Nanobody variants against a branched-chain amino acid ABC transporter ATP-binding protein from Archaea

Target, branched-chain amino acid ABC transporter ATP-binding protein, numbered from its first residue: MTDRDQADATSDHPPEAEGADGVVVENVDVAYGDLQVLWDVSLEIAAEDRIVALVGPNGAGKTTLLKTISGLLRPTDGRIELFGTDSADLSPAEIVRRGFVHVPEARNLFTEMSVQENLQMGAYTTREQYQETLADVYNVFPVLEERADQAAGTLSGGEQQMLAIGRGLMARPRILALDELSVGLAPQLTERVFRKVDDISDEVTVLLTEQHVTEALELADRAFLLENGRVVAEGSGDYLLESEHIREAYLRG

Starting nanobody, numbered straight along the chain from its first residue: QVKLEESGGGSVQTGGSLRLTCAASGRTDDIYIVGWFRQAPGKEREFVSGINLRTGIKGYADSVKGRFTISRDNAKNTVDLQMNSLKPEDTAIYYCAAVDLNRGNIFGFEIDYWGQGTQVTVSS

Structure prediction before any mutation:
Amino acid sequence: MTDRDQADATSDHPPEAEGADGVVVENVDVAYGDLQVLWDVSLEIAAEDRIVALVGPNGAGKTTLLKTISGLLRPTDGRIELFGTDSADLSPAEIVRRGFVHVPEARNLFTEMSVQENLQMGAYTTREQYQETLADVYNVFPVLEERADQAAGTLSGGEQQMLAIGRGLMARPRILALDELSVGLAPQLTERVFRKVDDISDEVTVLLTEQHVTEALELADRAFLLENGRVVAEGSGDYLLESEHIREAYLRG
Amino acid sequence: QVKLEESGGGSVQTGGSLRLTCAASGRTDDIYIVGWFRQAPGKEREFVSGINLRTGIKGYADSVKGRFTISRDNAKNTVDLQMNSLKPEDTAIYYCAAVDLNRGNIFGFEIDYWGQGTQVTVSS
């Protein structure tokens, strides 16, 4: 039994329903009033995926899609299935309880509180379970444990990003959606954060949104390119890096 | 919807104590975090203390640790802030705030509801 299999056996394993492995987005349209932002979007995140990337330029609809999966926006057409249940039947709170957690671009840390207190505010489990979860987060981000008692505002930007990710992990997600992690980070810090995302993906399926296409594709097992609210390409990260569309639009310039 | 009403503000001398109460009414079942913020004249609103209603875990800004205690009363559906050893620097309007699991992105910790505020004044 691998470490991954052992961790899965000890964490959380609700009974599987038919089609219960992950997230299925089928022909989804989303609009803000008269302004349609997503057009006939279809994609799938499976339980066996480690890192799925949703890439594309700013304004392509990536955050709108994450909010729609999270239940904060409703599709105007199409459907989303979360872990075997139609999202139309679920509140945002029920979606989180089923294991879809969205860490947004804005970190909104309680900068006057300690690092540990910030992490603990994300907890969604009982007192006994959150201690184990906190220990797991510290294993992923040892620097947060080292600085557990200091005010979150004293952390570097990369450490604050790790704290925001850790706070999302405190909810014990099945799928952790990370929205534009690299915004505002120097390249060296971005690389460090992405390595931690790769580590996390051994235990939790990660949905990563990025406008820096190359870096995200290098990390991802599977990826979807979103442009003007439409999925215009999909495949493995490596396949997309070599595709004519990606090379002409994002790599040549 | 959710309505937050603060009470318990007032004037006190340095070293004194006050107890603020935030009463929540409406659909409160999915309120995730209740917190206290304050805003002194000419300053930005700042976090004071919060409680995660799922776990009972509490957090405090460094400036109030050891002096302020946040607690909840589930029977009354209230969250209290006990403020001891008050200093002139604690003078501010104190606001109750809540994060709703169903209204905002909870892992962005956006505040979905604010109370109207209650004045706390600490004189020398």

Every structure and every binding outcome described here is computed; no laboratory affinity measurement stands behind any of them.

All told, the variant carrying N52R and I57Y together is predicted to bind the target far more weakly than the template, which at this point is the starting nanobody. Both positions lie in CDR2. In the template, the N52 side chain hydrogen-bonds to the backbone of the target's M121 and A123, while I57 rests against the target's Q120 and Y130. With both mutations in place, the modelled complex is too uncertain for its contacts to be read. One possible reason is that a long, charged arginine cannot stand in for the compact asparagine, but the two mutations were made together and the blame cannot be divided. The template is unchanged.

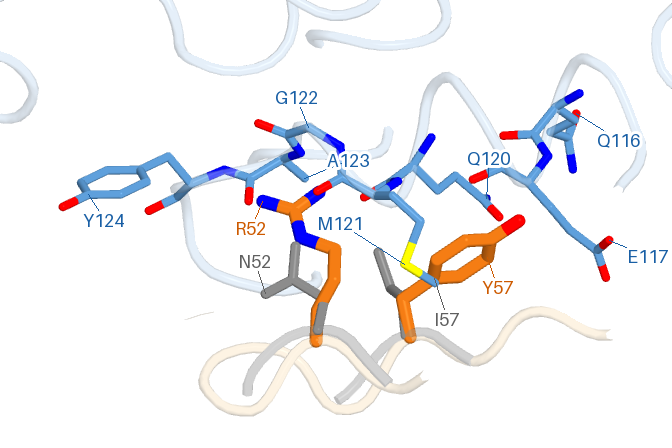
N52R and I57Y laid onto the earlier design's pose, old side chains gray and new ones orange, near the target's Q120, M121, G122 and A123 in blue. In every panel, a dashed line is a polar contact in that particular model; the text counts only contacts that most of the models share.

Variant I57F, a single mutation in CDR2, is annotated as strongly affinity-enhancing, a computed label. I57 touches the target's Q120 and Y130; F57 keeps both and also reaches A123 and R127. Nearby, the binder's N52 adds a hydrogen bond to the backbone of Q120, and T55 now meets Y124. The likely reason is size: the larger, aromatic side chain covers more of this mixed surface than isoleucine does. I57F is carried forward into the template.

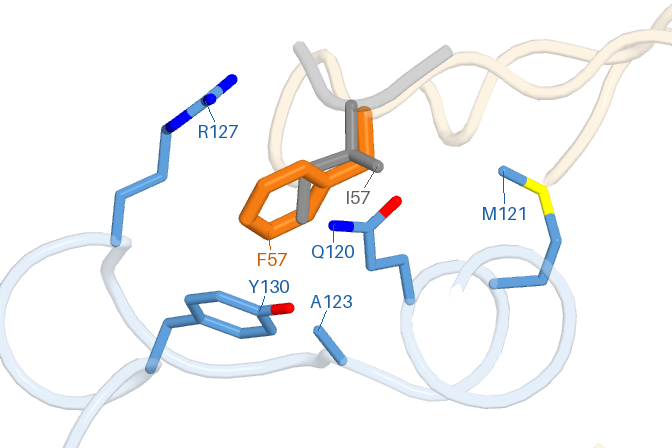
I57F beside the target's Q120, A123, R127 and Y130.

Grafting Y32L and T55L onto the template is predicted to improve its grip on the target. Y32, in CDR1, hydrogen-bonds through its side chain to the backbone of the target's M121, G122 and A123 and lies against Y124; L32 keeps only the Y124 contact. In CDR2, T55 touches A123 and Y124, whereas L55 touches A123, T125 and T126, and its backbone hydrogen-bonds to R127. The binder's I33 also gains a contact with F110. The added nonpolar contact may outweigh the lost hydrogen bonds, though the pair does not show which mutation matters. Both join the template.

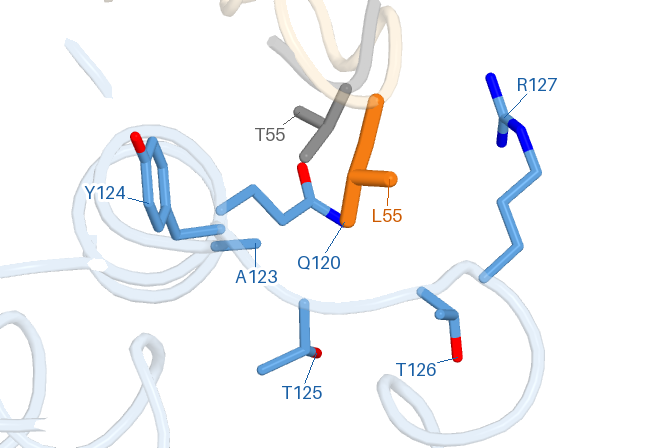
T55L beside the target's A123, Y124, T125, T126 and R127.

The N105G variant's affinity for the target is estimated to be close to that of the template. N105 sits in CDR3, where its side chain lies against the target's P104. Glycine has no side chain to put there, and G105 makes no lasting contact with the target. The inference is that the P104 contact contributes little to predicted binding. The template stays as it was, with N105.

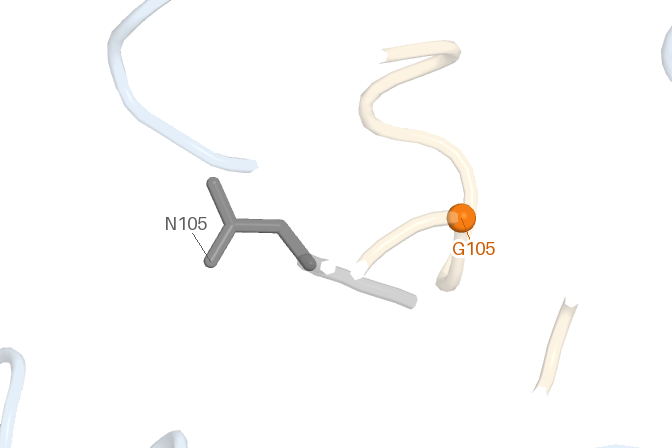
N105G, with the old binder laid onto the new pose; no target residue is close enough to be drawn.

Once L101H is introduced, the binder becomes, by prediction, a weaker one. L101, in CDR3, nestles against the target's A93 and Y124. H101 stays in touch with both and even gains a hydrogen bond to Y124. Elsewhere, the binder's D30 loses its contact with A93 and its salt bridge with R97, and I106 no longer touches V96. A plausible reason is polarity: histidine is less at home than leucine in a largely nonpolar spot, and one new hydrogen bond does not make up for it. L101 remains in the template.

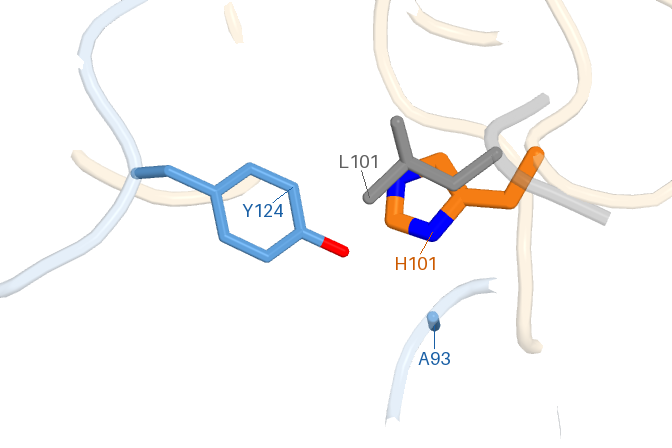
L101H beside the target's A93 and Y124.

The L55F variant looks, in the predictions, like a worse binder than the template. This is the CDR2 position where leucine was brought in earlier. F55 holds on to the target's A123, T125 and T126, adds contacts with Y124 and R127, and keeps the backbone hydrogen bond to R127. The binder's N102 also gains a hydrogen bond to S91. On paper nothing is lost, so the contacts do not explain the decline. It is a useful caution that a longer contact list does not guarantee stronger predicted binding. The template keeps L55.

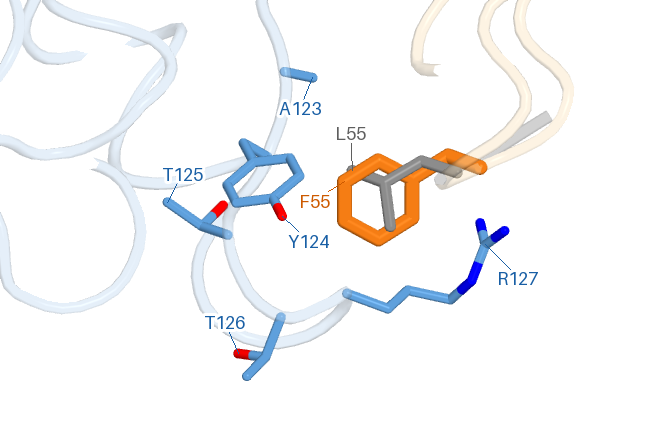
L55F beside the target's A123, Y124, T125, T126 and R127.

All told, the I106G variant is predicted to bind the target more strongly. I106, in CDR3, leans on the target's P92 and V96. G106 gives up both and comes only marginally near L72 and H102. In exchange, the neighboring F107 of the binder forms a backbone-to-backbone hydrogen bond with H102, while F109 loses its contact with F110. Perhaps the small glycine lets the loop settle closer to the strand that holds H102, which would be worth more than the isoleucine's side-chain contacts. I106G enters the template.

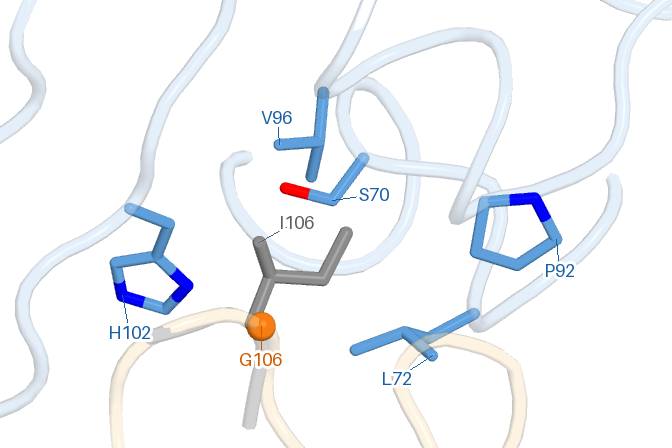
I106G beside the target's L72, P92, V96 and H102.

The variant combining G59E and F109Y is annotated as strongly affinity-lowering, again by computation. G59, in CDR2, only grazes the target's M113, E117 and M121. F109, in CDR3, lies against M121, G122 and R167. Once both are changed, no dependable arrangement of the complex emerges, so the new contacts cannot be described. One likely contributor is charge, since E59 would bring a negative group toward the target's own negative E117. The role of Y109 cannot be separated from it. The template retains G59 and F109.

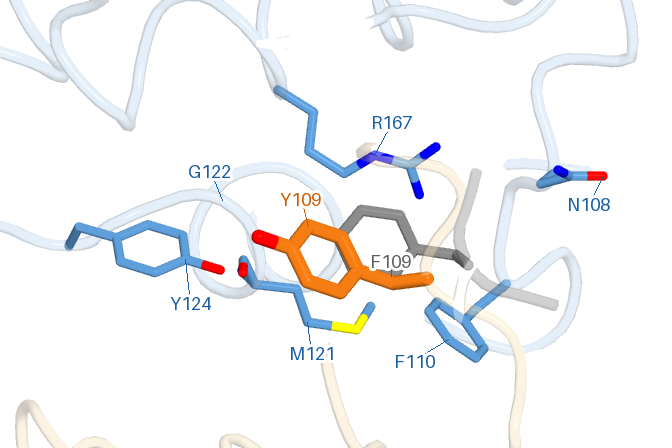
F109Y near the target's F110, M121, G122 and R167.

Grafting N105L onto the template is predicted to leave its grip on the target essentially unchanged. In the template, the CDR3 residue N105 touches the target's P104. L105 keeps that contact and adds one with the side of K67. Glycine at this position also made little difference, so a nonpolar side chain here seems neither needed nor harmful. This looks like the edge of the interface, where extra contact earns little. The template is not altered.

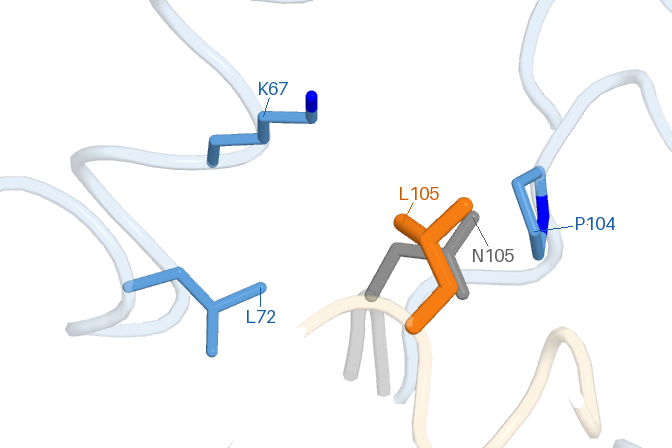
N105L beside the target's K67 and P104.

The F109D variant's affinity for the target is estimated to be lower than that of the template. The CDR3 residue F109 lies against the target's M121, G122 and R167. D109 turns to N108, F110 and R167, forming a salt bridge with R167 but leaving M121 and G122 uncovered. In CDR2, R54 loses its side-chain hydrogen bond to the backbone of Y124, and L55 trades A123 and T125 for Y130. The likely reason is that a small, charged side chain cannot replace an aromatic ring over M121, even with a new salt bridge. F109 stays.

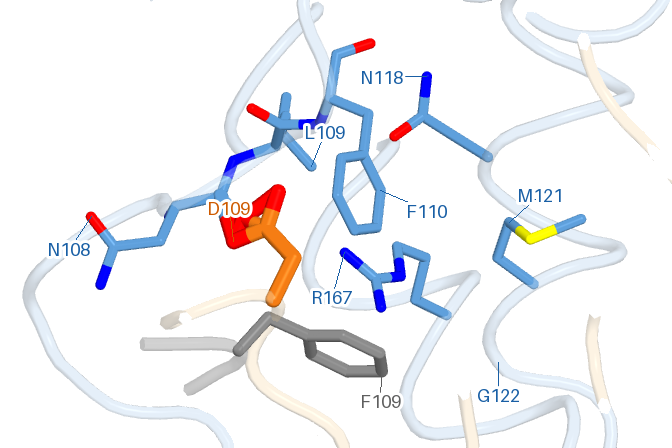
F109D beside the target's N108, F110, M121, G122 and R167.

Once F57L and F109H are introduced together, the binder becomes, by prediction, neither clearly tighter nor clearly weaker. L57, in CDR2, keeps the target's Q120 and Y130 but loses A123 and R127. H109, in CDR3, keeps M121 and R167 but loses G122. The binder's F37 picks up F110, and the side chain of R54 shifts its hydrogen bond from the backbone of Y124 to that of T125. Both replacements still cover the center of the surface their predecessors used, which may be why the estimate holds; a gain from one hiding a loss from the other is also possible. The template is kept.

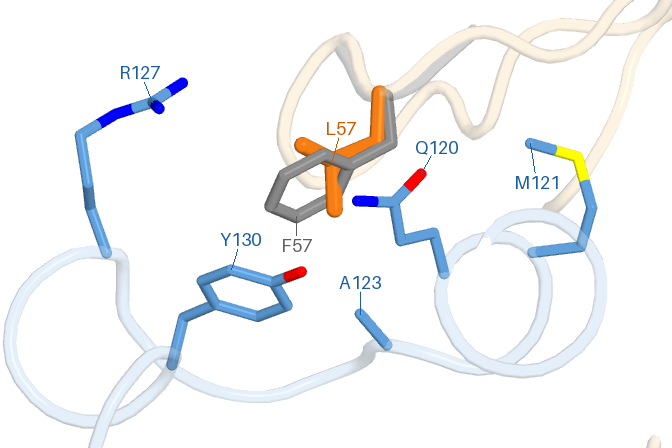
F57L beside the target's Q120, A123, R127 and Y130.

The L101V variant looks, as modelled, like neither a better nor a worse binder than the template. V101 in CDR3 keeps leucine's contacts with the target's A93 and Y124 and adds V96. Elsewhere, the binder's R54 comes near the target's R97, two positive charges close together, while F107 gains a contact with Y124. Valine is smaller than leucine but just as nonpolar, which fits the idea that this spot asks for a greasy side chain and is less particular about its exact shape. L101 remains.

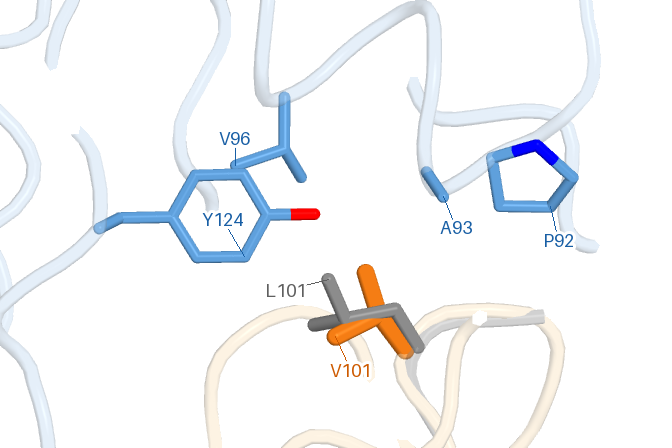
L101V beside the target's A93, V96 and Y124.

All told, the variant with D30S and R103K is predicted to bind the target about as well as the template. D30, in CDR1, touches the target's A93 and forms a salt bridge with R97; S30 drops the salt bridge and scarcely meets A93. R103, in CDR3, only brushes L72, and K103 does the same while keeping the positive charge. The simplest inference is that the D30 to R97 salt bridge adds little to the estimate, though the paired change leaves some doubt. Neither mutation is adopted.

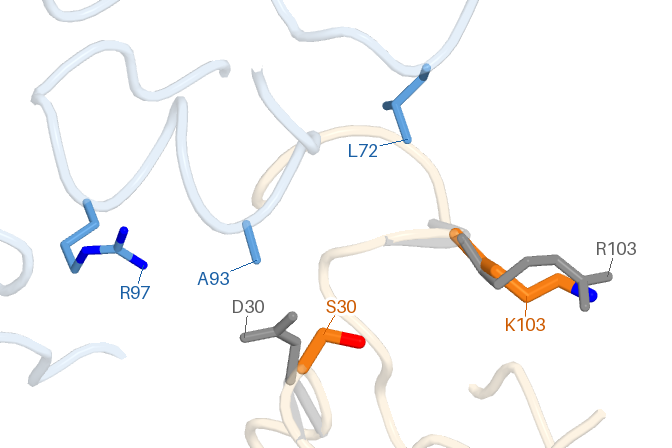
D30S and R103K near the target's L72, A93 and R97.

Variant G56L is annotated as affinity-preserving, by computation. G56 sits in CDR2 and hardly meets the target's R127. L56 finds no stable partner on the target at all. Around it, R54 moves its side-chain hydrogen bond from the backbone of Y124 to that of T125, and L55 gives up A123 and T125 for R127 and Y130. A leucine that touches nothing would be expected to add little, and these shifts among its neighbors seem to balance out. G56 stays in the template.

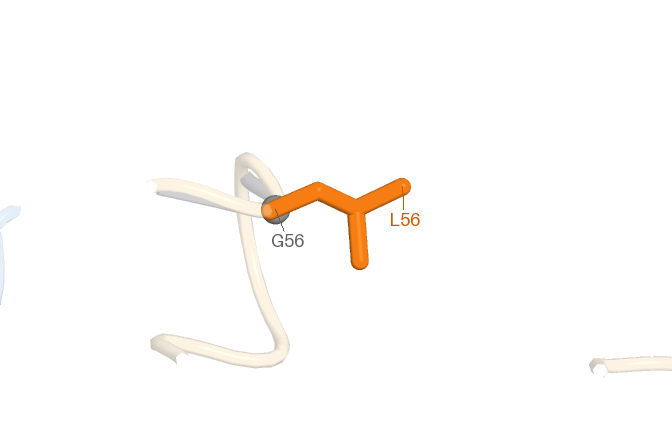
G56L in CDR2; no target residue is close enough to be drawn.

Grafting L55M and G59N onto the template is predicted to loosen its grip on the target. In CDR2, M55 touches the target's A123, T126, R127 and Y130 but loses T125 and the backbone hydrogen bond to R127. N59 makes firmer contact with M113, E117 and M121 than glycine did. Meanwhile the binder's K65 loses its salt bridge with E117, and F47 loses F110. Losing that pairing of opposite charges may be part of the cost, but the two mutations cannot be told apart. The template keeps L55 and G59.

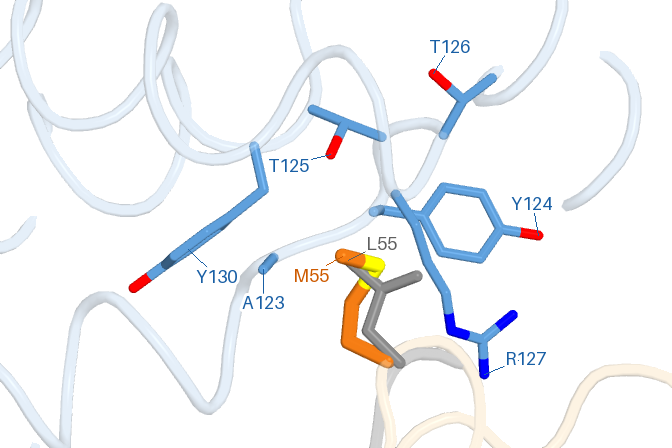
L55M beside the target's A123, T125, T126, R127 and Y130.

The L55G variant's affinity for the target is estimated to be close to that of the template. G55 loses every side-chain contact L55 makes with the target's A123, T125 and T126, yet its backbone still hydrogen-bonds to R127. The R54 side chain also lets go of the backbone of Y124. It appears that the leucine side chain itself contributes little here, which leaves open how much T55L helped when it arrived alongside Y32L. L55 is retained.

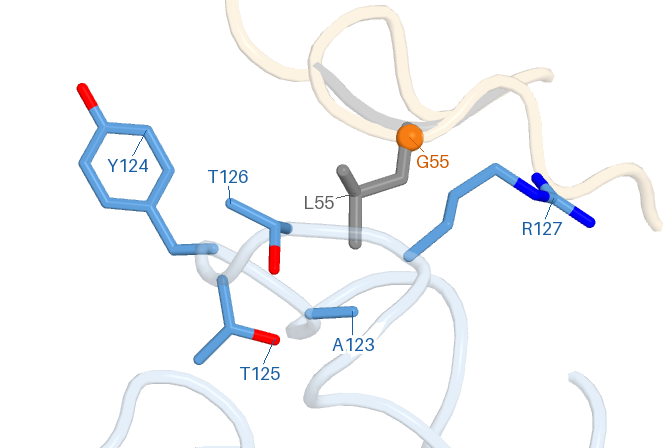
L55G beside the target's A123, T125, T126 and R127.

The best design overall is therefore the starting nanobody with Y32L, T55L, I57F and I106G, and it is predicted to bind far more strongly than the start: QVKLEESGGGSVQTGGSLRLTCAASGRTDDILIVGWFRQAPGKEREFVSGINLRLGFKGYADSVKGRFTISRDNAKNTVDLQMNSLKPEDTAIYYCAAVDLNRGNGFGFEIDYWGQGTQVTVSS

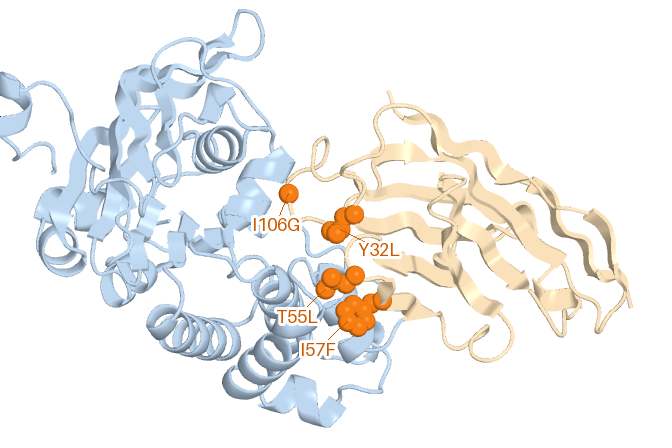
The whole final complex, target in pale blue and binder in pale orange, with the side chains that differ from the start shown as orange spheres.

Taken together, the predictions favor a binder that covers the target's stretch from Q120 to Y130 with nonpolar and aromatic side chains. Position 57 carries the clearest lesson: phenylalanine improves on isoleucine, and leucine may serve, though it was tried only alongside F109H. Position 101 wants a nonpolar side chain, leucine or valine, rather than histidine. Position 109 favors an aromatic ring over M121 and R167; aspartate is a poor substitute despite its salt bridge. At 106, small glycine beats isoleucine, perhaps by letting F107 pair with H102. Leucine at 32 came in with a favorable pair, so its own share is unproven.

Position 55 accepts leucine or glycine but not phenylalanine, and methionine is doubtful. Positions 105 and 56 tolerate change, and 30 and 103 seem to as well, so they offer little leverage. N52 and G59 are best left alone, since every variant that altered them fared worse, though always with a second mutation present. F47, R54, K65 and F107 were never changed; their contacts, including K65's salt bridge with E117, suggest keeping them. Above all, avoid putting charge or extra polarity where the target offers a nonpolar surface, and do not judge a mutation by its number of contacts alone.